Engineer: A lone phenylalanine, set on a helix, marks one end of this site on an isochorismatase-like domain-containing protein from flowering plants.

The target is: MASSTAMLVIDMQNDFILPDAPMRVDGGEAIVSNVIKAVSVARERGILVIWVVREHDRAGRDVELFRRHLYASGNGPTTKGTKGAELIDGLVPKEGEYKLVKTRFSAFFDTHLNSLLQSNGIKSLVVVGVQTPNCIRQTVFDAVALNYLPVTVIVDATAAKTPEVHAANIFDMKNIGVETVTLEAWCCPDA

The starting minibinder, 63 residues in three helices, is: SRELIRAQEYYLAELQRKLAELNNGQMPDYEEKHGFSQADFREYLQMMIAYFKRSIAEEKAAQ

Folding the sequences together gives this model.
Amino acid sequence: MASSTAMLVIDMQNDFILPDAPMRVDGGEAIVSNVIKAVSVARERGILVIWVVREHDRAGRDVELFRRHLYASGNGPTTKGTKGAELIDGLVPKEGEYKLVKTRFSAFFDTHLNSLLQSNGIKSLVVVGVQTPNCIRQTVFDAVALNYLPVTVIVDATAAKTPEVHAANIFDMKNIGVETVTLEAWCCPDA
Amino acid sequence: SRELIRAQEYYLAELQRKLAELNNGQMPDYEEKHGFSQADFREYLQMMIAYFKRSIAEEKAAQ
């Protein structure tokens, strides 16, 4: 059965998560099992899972200007077709789930995400992944501005480089009406 | 997996260190600049510590 809720799994890619990653989010590896669990529960509930990934042209032609120097050698972070751009082990898209490629922080910016969500009757969002001050933040703020309701962030299935940065951004999102819940609370809402 | 448990244990230790720093008066005030009090940060840290302790225990029990 189709749900009016979609889950955005944001940037759970090797170049952001692995210990040696060039763009490592230090809290990212710790949340991997929580993201796997969240996706599993979303699937059980008929929630549409959208895999949001950052992928860039090997020559850096589509990157933000401040990052362009990282692509001078043709091997920059999350270059399309590289292992670095692939999802971390344990996160495997299934048939019927959608892959959304972005080249900016917000999953909505200059992408088809909003029209994809609207055409599937989606009215509410659950957000997991990395990084709370960047891709998560800008995507969530855009979702609120676009009147998705509720927008839910699973606090222990999102991460930043430090606990302080993560907490500050969770608090800012709470202040604009975002539901900020633990994975346990999201999985067992009547408990 | 053992690798996942190690990552969770490392993150738990970081959370516990931050809580200790906060309790010792060693935290910067930048959270207050963003409308985020030390009391709120303490509550956040305590919540996350409790969750990751449970998550680690569950992961170990599943092995």

What do the comparisons rest on?

Analyst: Every structure and outcome here is computed, and none is measured. Each design is compared with the template, the best design so far.

Engineer: What does A7L do in the binder's first helix?

Analyst: It is predicted to be strongly deleterious. Ala7 lies against the target's Glu29, and with leucine the binder cannot be placed reliably. The likely reason is too little room for a larger side chain.

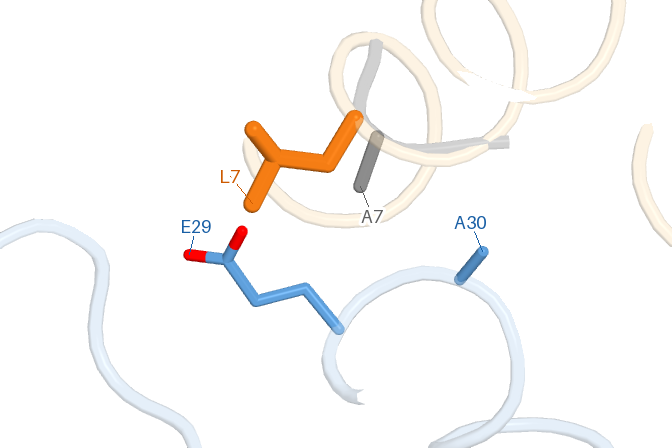
A7L beside target Glu29 and Ala30, with the old side chain gray, the new one orange and target residues blue. Only one of the repeated predictions is pictured each time, with dashes for its possible hydrogen bonds; only those that persist from model to model count as bonds in the text.

Engineer: How about E31Q in the second helix with Y44E in the third?

Analyst: The pair is predicted to be highly deleterious. Glu31 has no consistent target partner, whereas Tyr44 rests on the target's Pro163, His166 and Ala167 and hydrogen-bonds to that histidine. No dependable complex emerges afterward. A carboxylate on this largely nonpolar patch is the plausible problem, though the mutations are not separated.

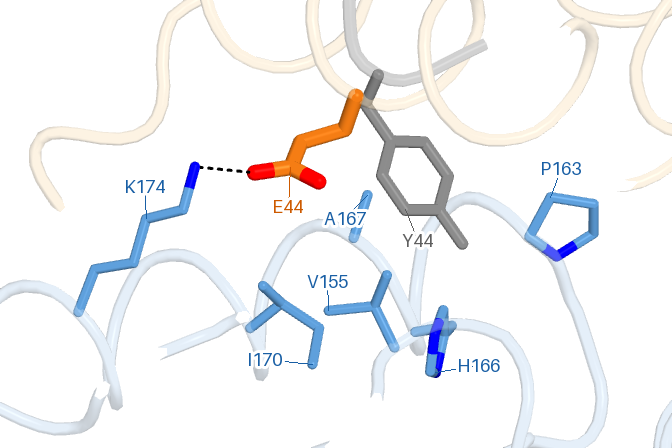
Y44E among target residues including Pro163, His166 and Ala167.

Engineer: And Y44L alone?

Analyst: That is predicted to be neutral, so the template stays. Leucine keeps the target's Ala167 and trades Pro163 and His166 for Val155 and Phe171, while binder Met48 shifts from target Asp156 to His166. This suggests that hydrophobic packing can serve here without a ring or hydrogen bond.

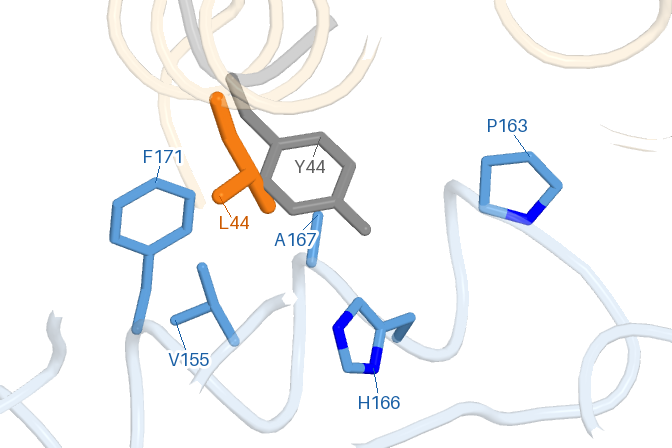
Y44L with target Val155, Pro163, His166, Ala167 and Phe171.

Engineer: What about E59Q, near the end of the third helix?

Analyst: It is predicted to be beneficial, and this design becomes the template. Glu59 makes no lasting contact, and glutamine only grazes the target's Ser33, but binder Gln8 gains hydrogen bonds to target Asn34 and the Ala30 backbone. Removing the charge may let this end settle closer.

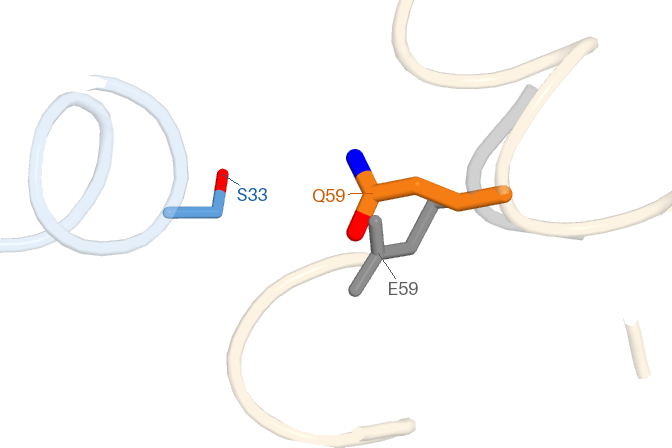
E59Q next to target Ser33.

Engineer: On that template, how does A7R fare?

Analyst: Arginine is predicted to be severely deleterious. Alanine's contact with target Glu29 gives way to an uncertain placement of the whole binder. Arginine could in principle pair with glutamate, but together with the leucine result, this points to a size limit.

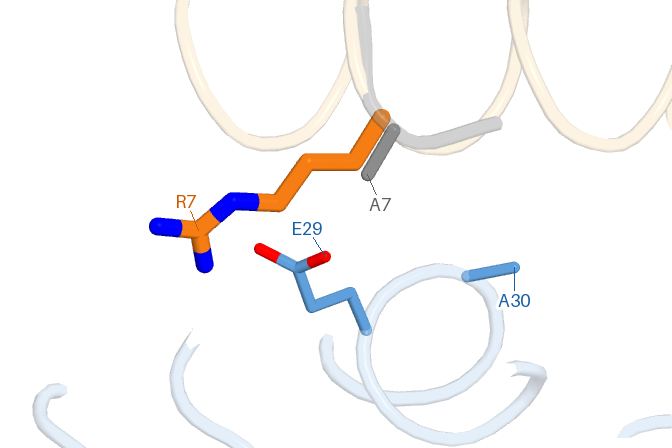
A7R alongside target Glu29 and Ala30.

Engineer: Take D40V and F41V, early in the third helix.

Analyst: Together they are predicted to be strongly deleterious. Asp40 touches the target's Phe171, and Phe41 spans its Pro163, Glu164 and Ala167. With the valines, there is no trustworthy bound arrangement. Valine lacks phenylalanine's reach and is a poor helix former, so both packing and folding may suffer.

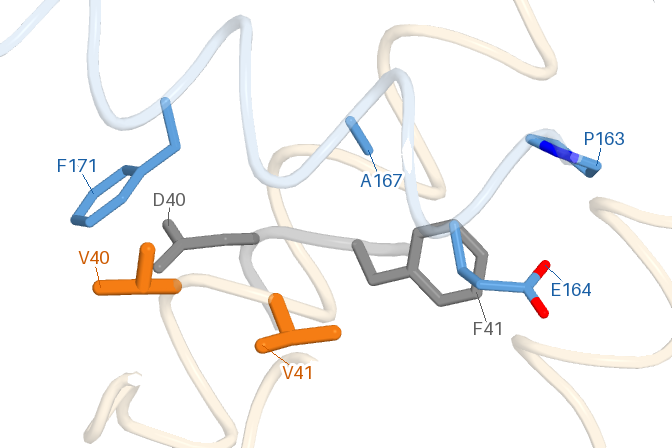
D40V and F41V with target Pro163, Glu164, Ala167 and Phe171.

Engineer: What happens with A7W plus G35I, in the loop after the second helix?

Analyst: This design is predicted to be highly deleterious. Ala7 meets target Glu29 and Gly35 just brushes target Phe171, but the mutant's position is unresolved. Tryptophan fits the pattern of crowding at position 7, although losing a flexible loop glycine could also matter.

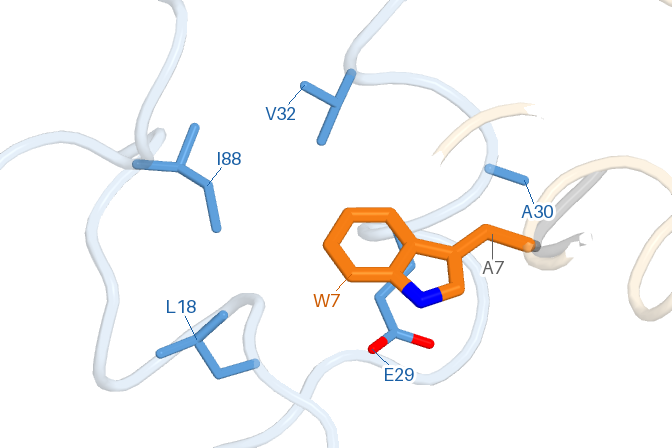
A7W among target residues including Glu29, Ala30 and Val32.

Engineer: And Y44F with F52W, both in the third helix?

Analyst: The combination is predicted to be deleterious. In the current template, Tyr44 contacts the target's Val155, Pro163, His166 and Ala167. Phenylalanine exchanges Val155 and Pro163 for Ile170 and Phe171. Position 52 leaves target Ala30 and Asp156 for Ile31. Binder Gln8 also loses its hydrogen bond to Asn34, while binder Met27 and Met47 leave Glu164 and Val155, respectively. The bulkier tryptophan may unsettle the fit, but neither mutation is isolated.

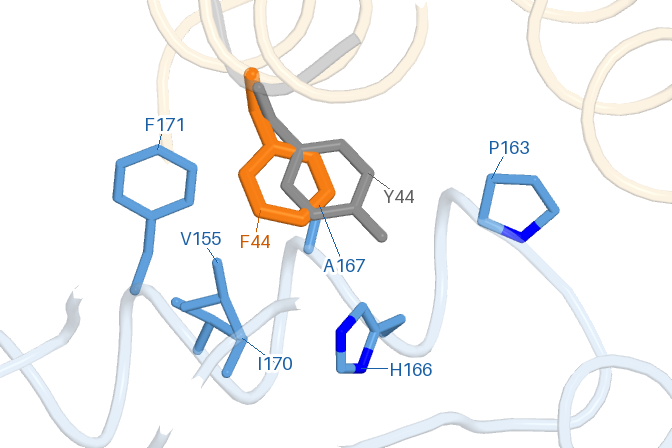
Y44F with target residues including His166, Ala167, Ile170 and Phe171.

Engineer: How do E14G and K18V do in the first helix?

Analyst: They are predicted to be severely deleterious as a pair. Glu14 has no regular contact in this template, while Lys18 forms a salt bridge with target Glu164. The mutant yields no reliable complex. Valine cannot replace that charge pairing and glycine tends to loosen helices, so either could contribute.

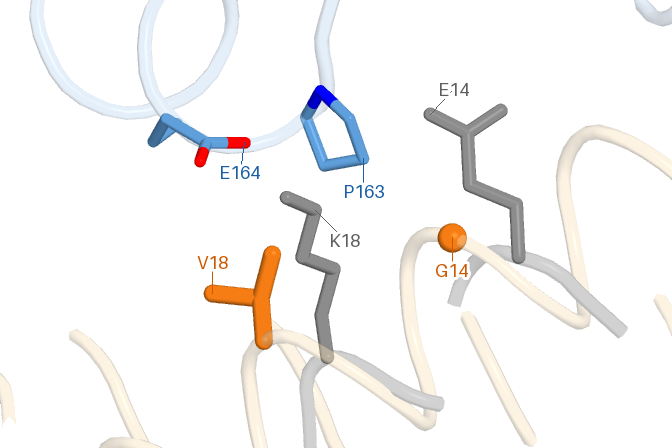
E14G and K18V near target Pro163 and Glu164.

Engineer: What of M48E, midway along the third helix?

Analyst: Glutamate there is predicted to be strongly deleterious. Met48 sits against the target's loop residues Val155 and Asp156, and the mutant has no well-defined placement. Replacing a nonpolar chain with a negative charge beside an aspartate probably costs packing and adds repulsion.

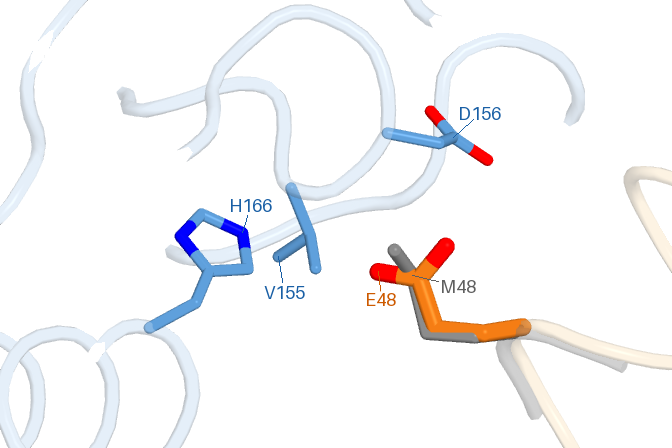
M48E beside target Val155, Asp156 and His166.

Engineer: Suppose the loop mutation F36I accompanies Y44F.

Analyst: That design is predicted to be beneficial, and both mutations join the template. Ile36 retains the target's Ala167 and Phe171 but releases Ala168, which binder His34 picks up. Phe44 again reaches Ile170 and Phe171, and binder Met27 and Met47 again lose Glu164 and Val155. The new side chains may fit well together around Phe171. Since Y44F also appears in a deleterious design, its companion mutation seems to matter.

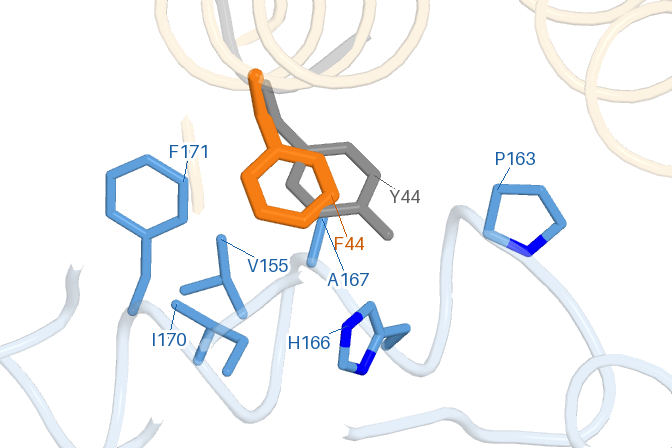
Y44F amid target Val155, Pro163, His166, Ala167, Ile170 and Phe171.

Engineer: What does Y51A do in the third helix?

Analyst: It is predicted to be strongly beneficial and is carried forward. Tyr51 hydrogen-bonds to the target's Asn34 and also leans on Asp156 and Leu183. Alanine keeps only Asp156, but binder Ser55 now bonds to Asn34. Binder Met47 regains Val155, and binder His34 packs against Glu164 as Lys18 stops doing so. Despite its contacts, the tyrosine may hold the helix away from a better fit.

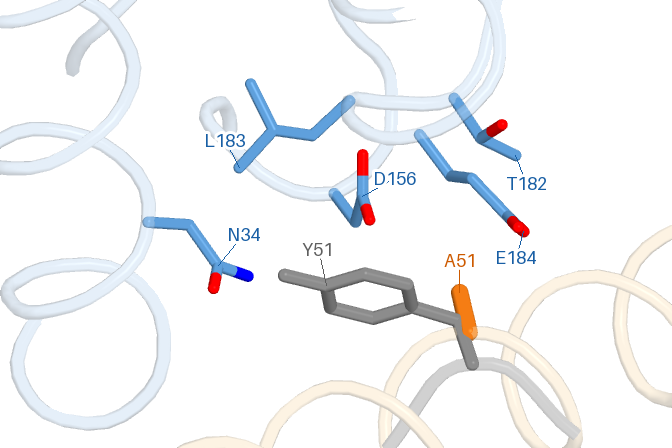
Y51A with target residues including Asn34, Asp156 and Leu183.

Engineer: And Y10R in the first helix?

Analyst: The effect is predicted to be neutral, leaving the template unchanged. Tyr10 has no stable partner, whereas arginine forms a salt bridge with target Glu29, and binder Lys18 packs against Glu164 again. Water may compete too well for the new charge pair to add much.

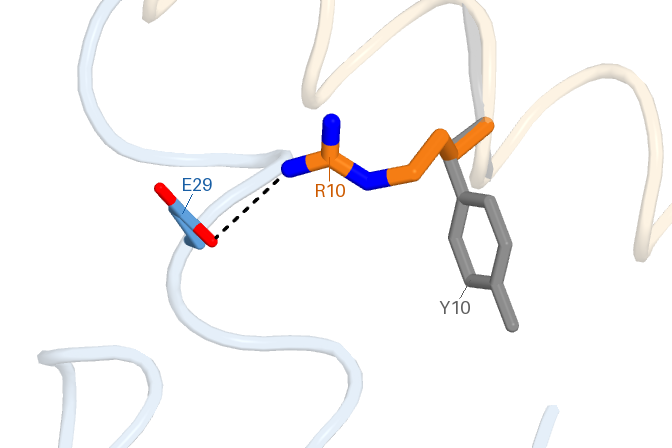
Y10R near target Glu29.

Engineer: How does D40W compare?

Analyst: It too is predicted to be neutral, and is not kept. Tryptophan adds target Ala167 to aspartate's contact with Phe171. However, binder Phe44 loses Phe171, and binder Tyr30 loses its hydrogen bond to the Glu164 backbone. The gains and losses may cancel.

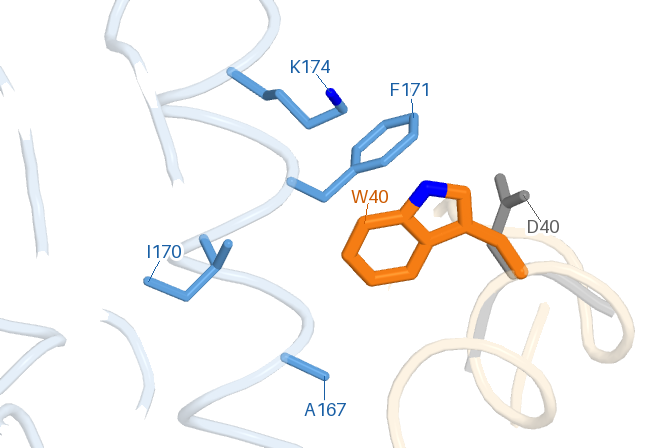
D40W with target Ala167, Ile170, Phe171 and Lys174.

Engineer: What about Y11F in the first helix with H34A in the second?

Analyst: This pair is predicted to be deleterious. Without its hydroxyl, position 11 keeps target Ala30 but loses Gly27. His34 lies against target Glu164 and Ala168, whereas alanine only skims Ala168. Binder Tyr30 loses its bond to the Glu164 backbone, although Lys18 regains packing there. Thinner coverage at either position could explain it.

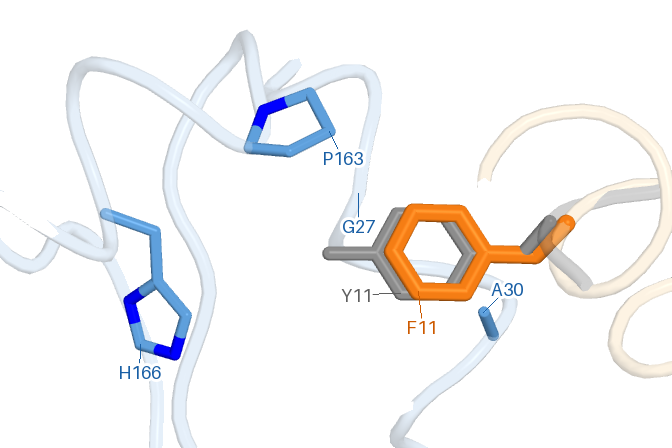
Y11F beside target Gly27, Ala30, Pro163 and His166.

Engineer: Which design ranks highest overall?

Analyst: The one carrying F36I, Y44F, Y51A and E59Q, a set predicted to be strongly beneficial relative to the start, with a confidently modelled interface.

Its sequence is: SRELIRAQEYYLAELQRKLAELNNGQMPDYEEKHGISQADFREFLQMMIAAFKRSIAEQKAAQ

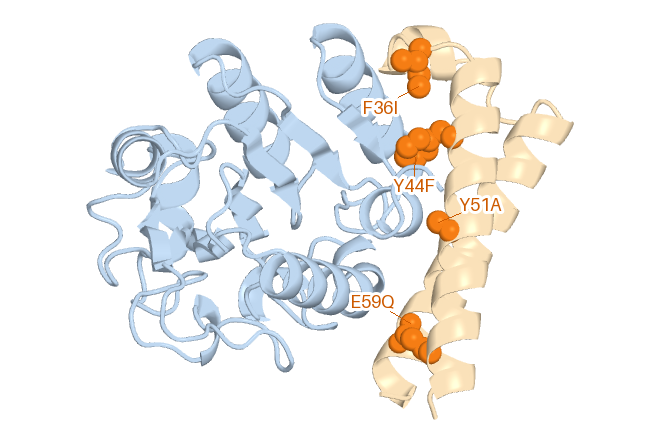
The final complex, with the target pale blue, the binder pale orange and side chains that differ from the start as orange spheres.

Engineer: So what does this target want from a binder?

Analyst: The predictions favor hydrophobic cover for the target helix from Pro163 to Phe171, supplied by binder Ile36, Phe41 and Phe44, with leucine tolerated at 44 in the starting design. Binder Met48 and Phe52 provide nonpolar packing around target Asp156. Alanine is favored at binder positions 7 and 51, where space appears tight.

Around that core, the favored design uses uncharged polar Gln8, Ser55 and Gln59 to hydrogen-bond with target Asn34 and Ser33. It surrounds target Glu164 with Lys18, Tyr30 and His34, and keeps Tyr11 against target Gly27, though none of those four is tested alone.

The predictions argue against bulk at 7 or 51, glutamate at 48 and probably at 44, and possibly tryptophan at 52. Extra contacts from arginine at 10 or tryptophan at 40 bring no predicted gain.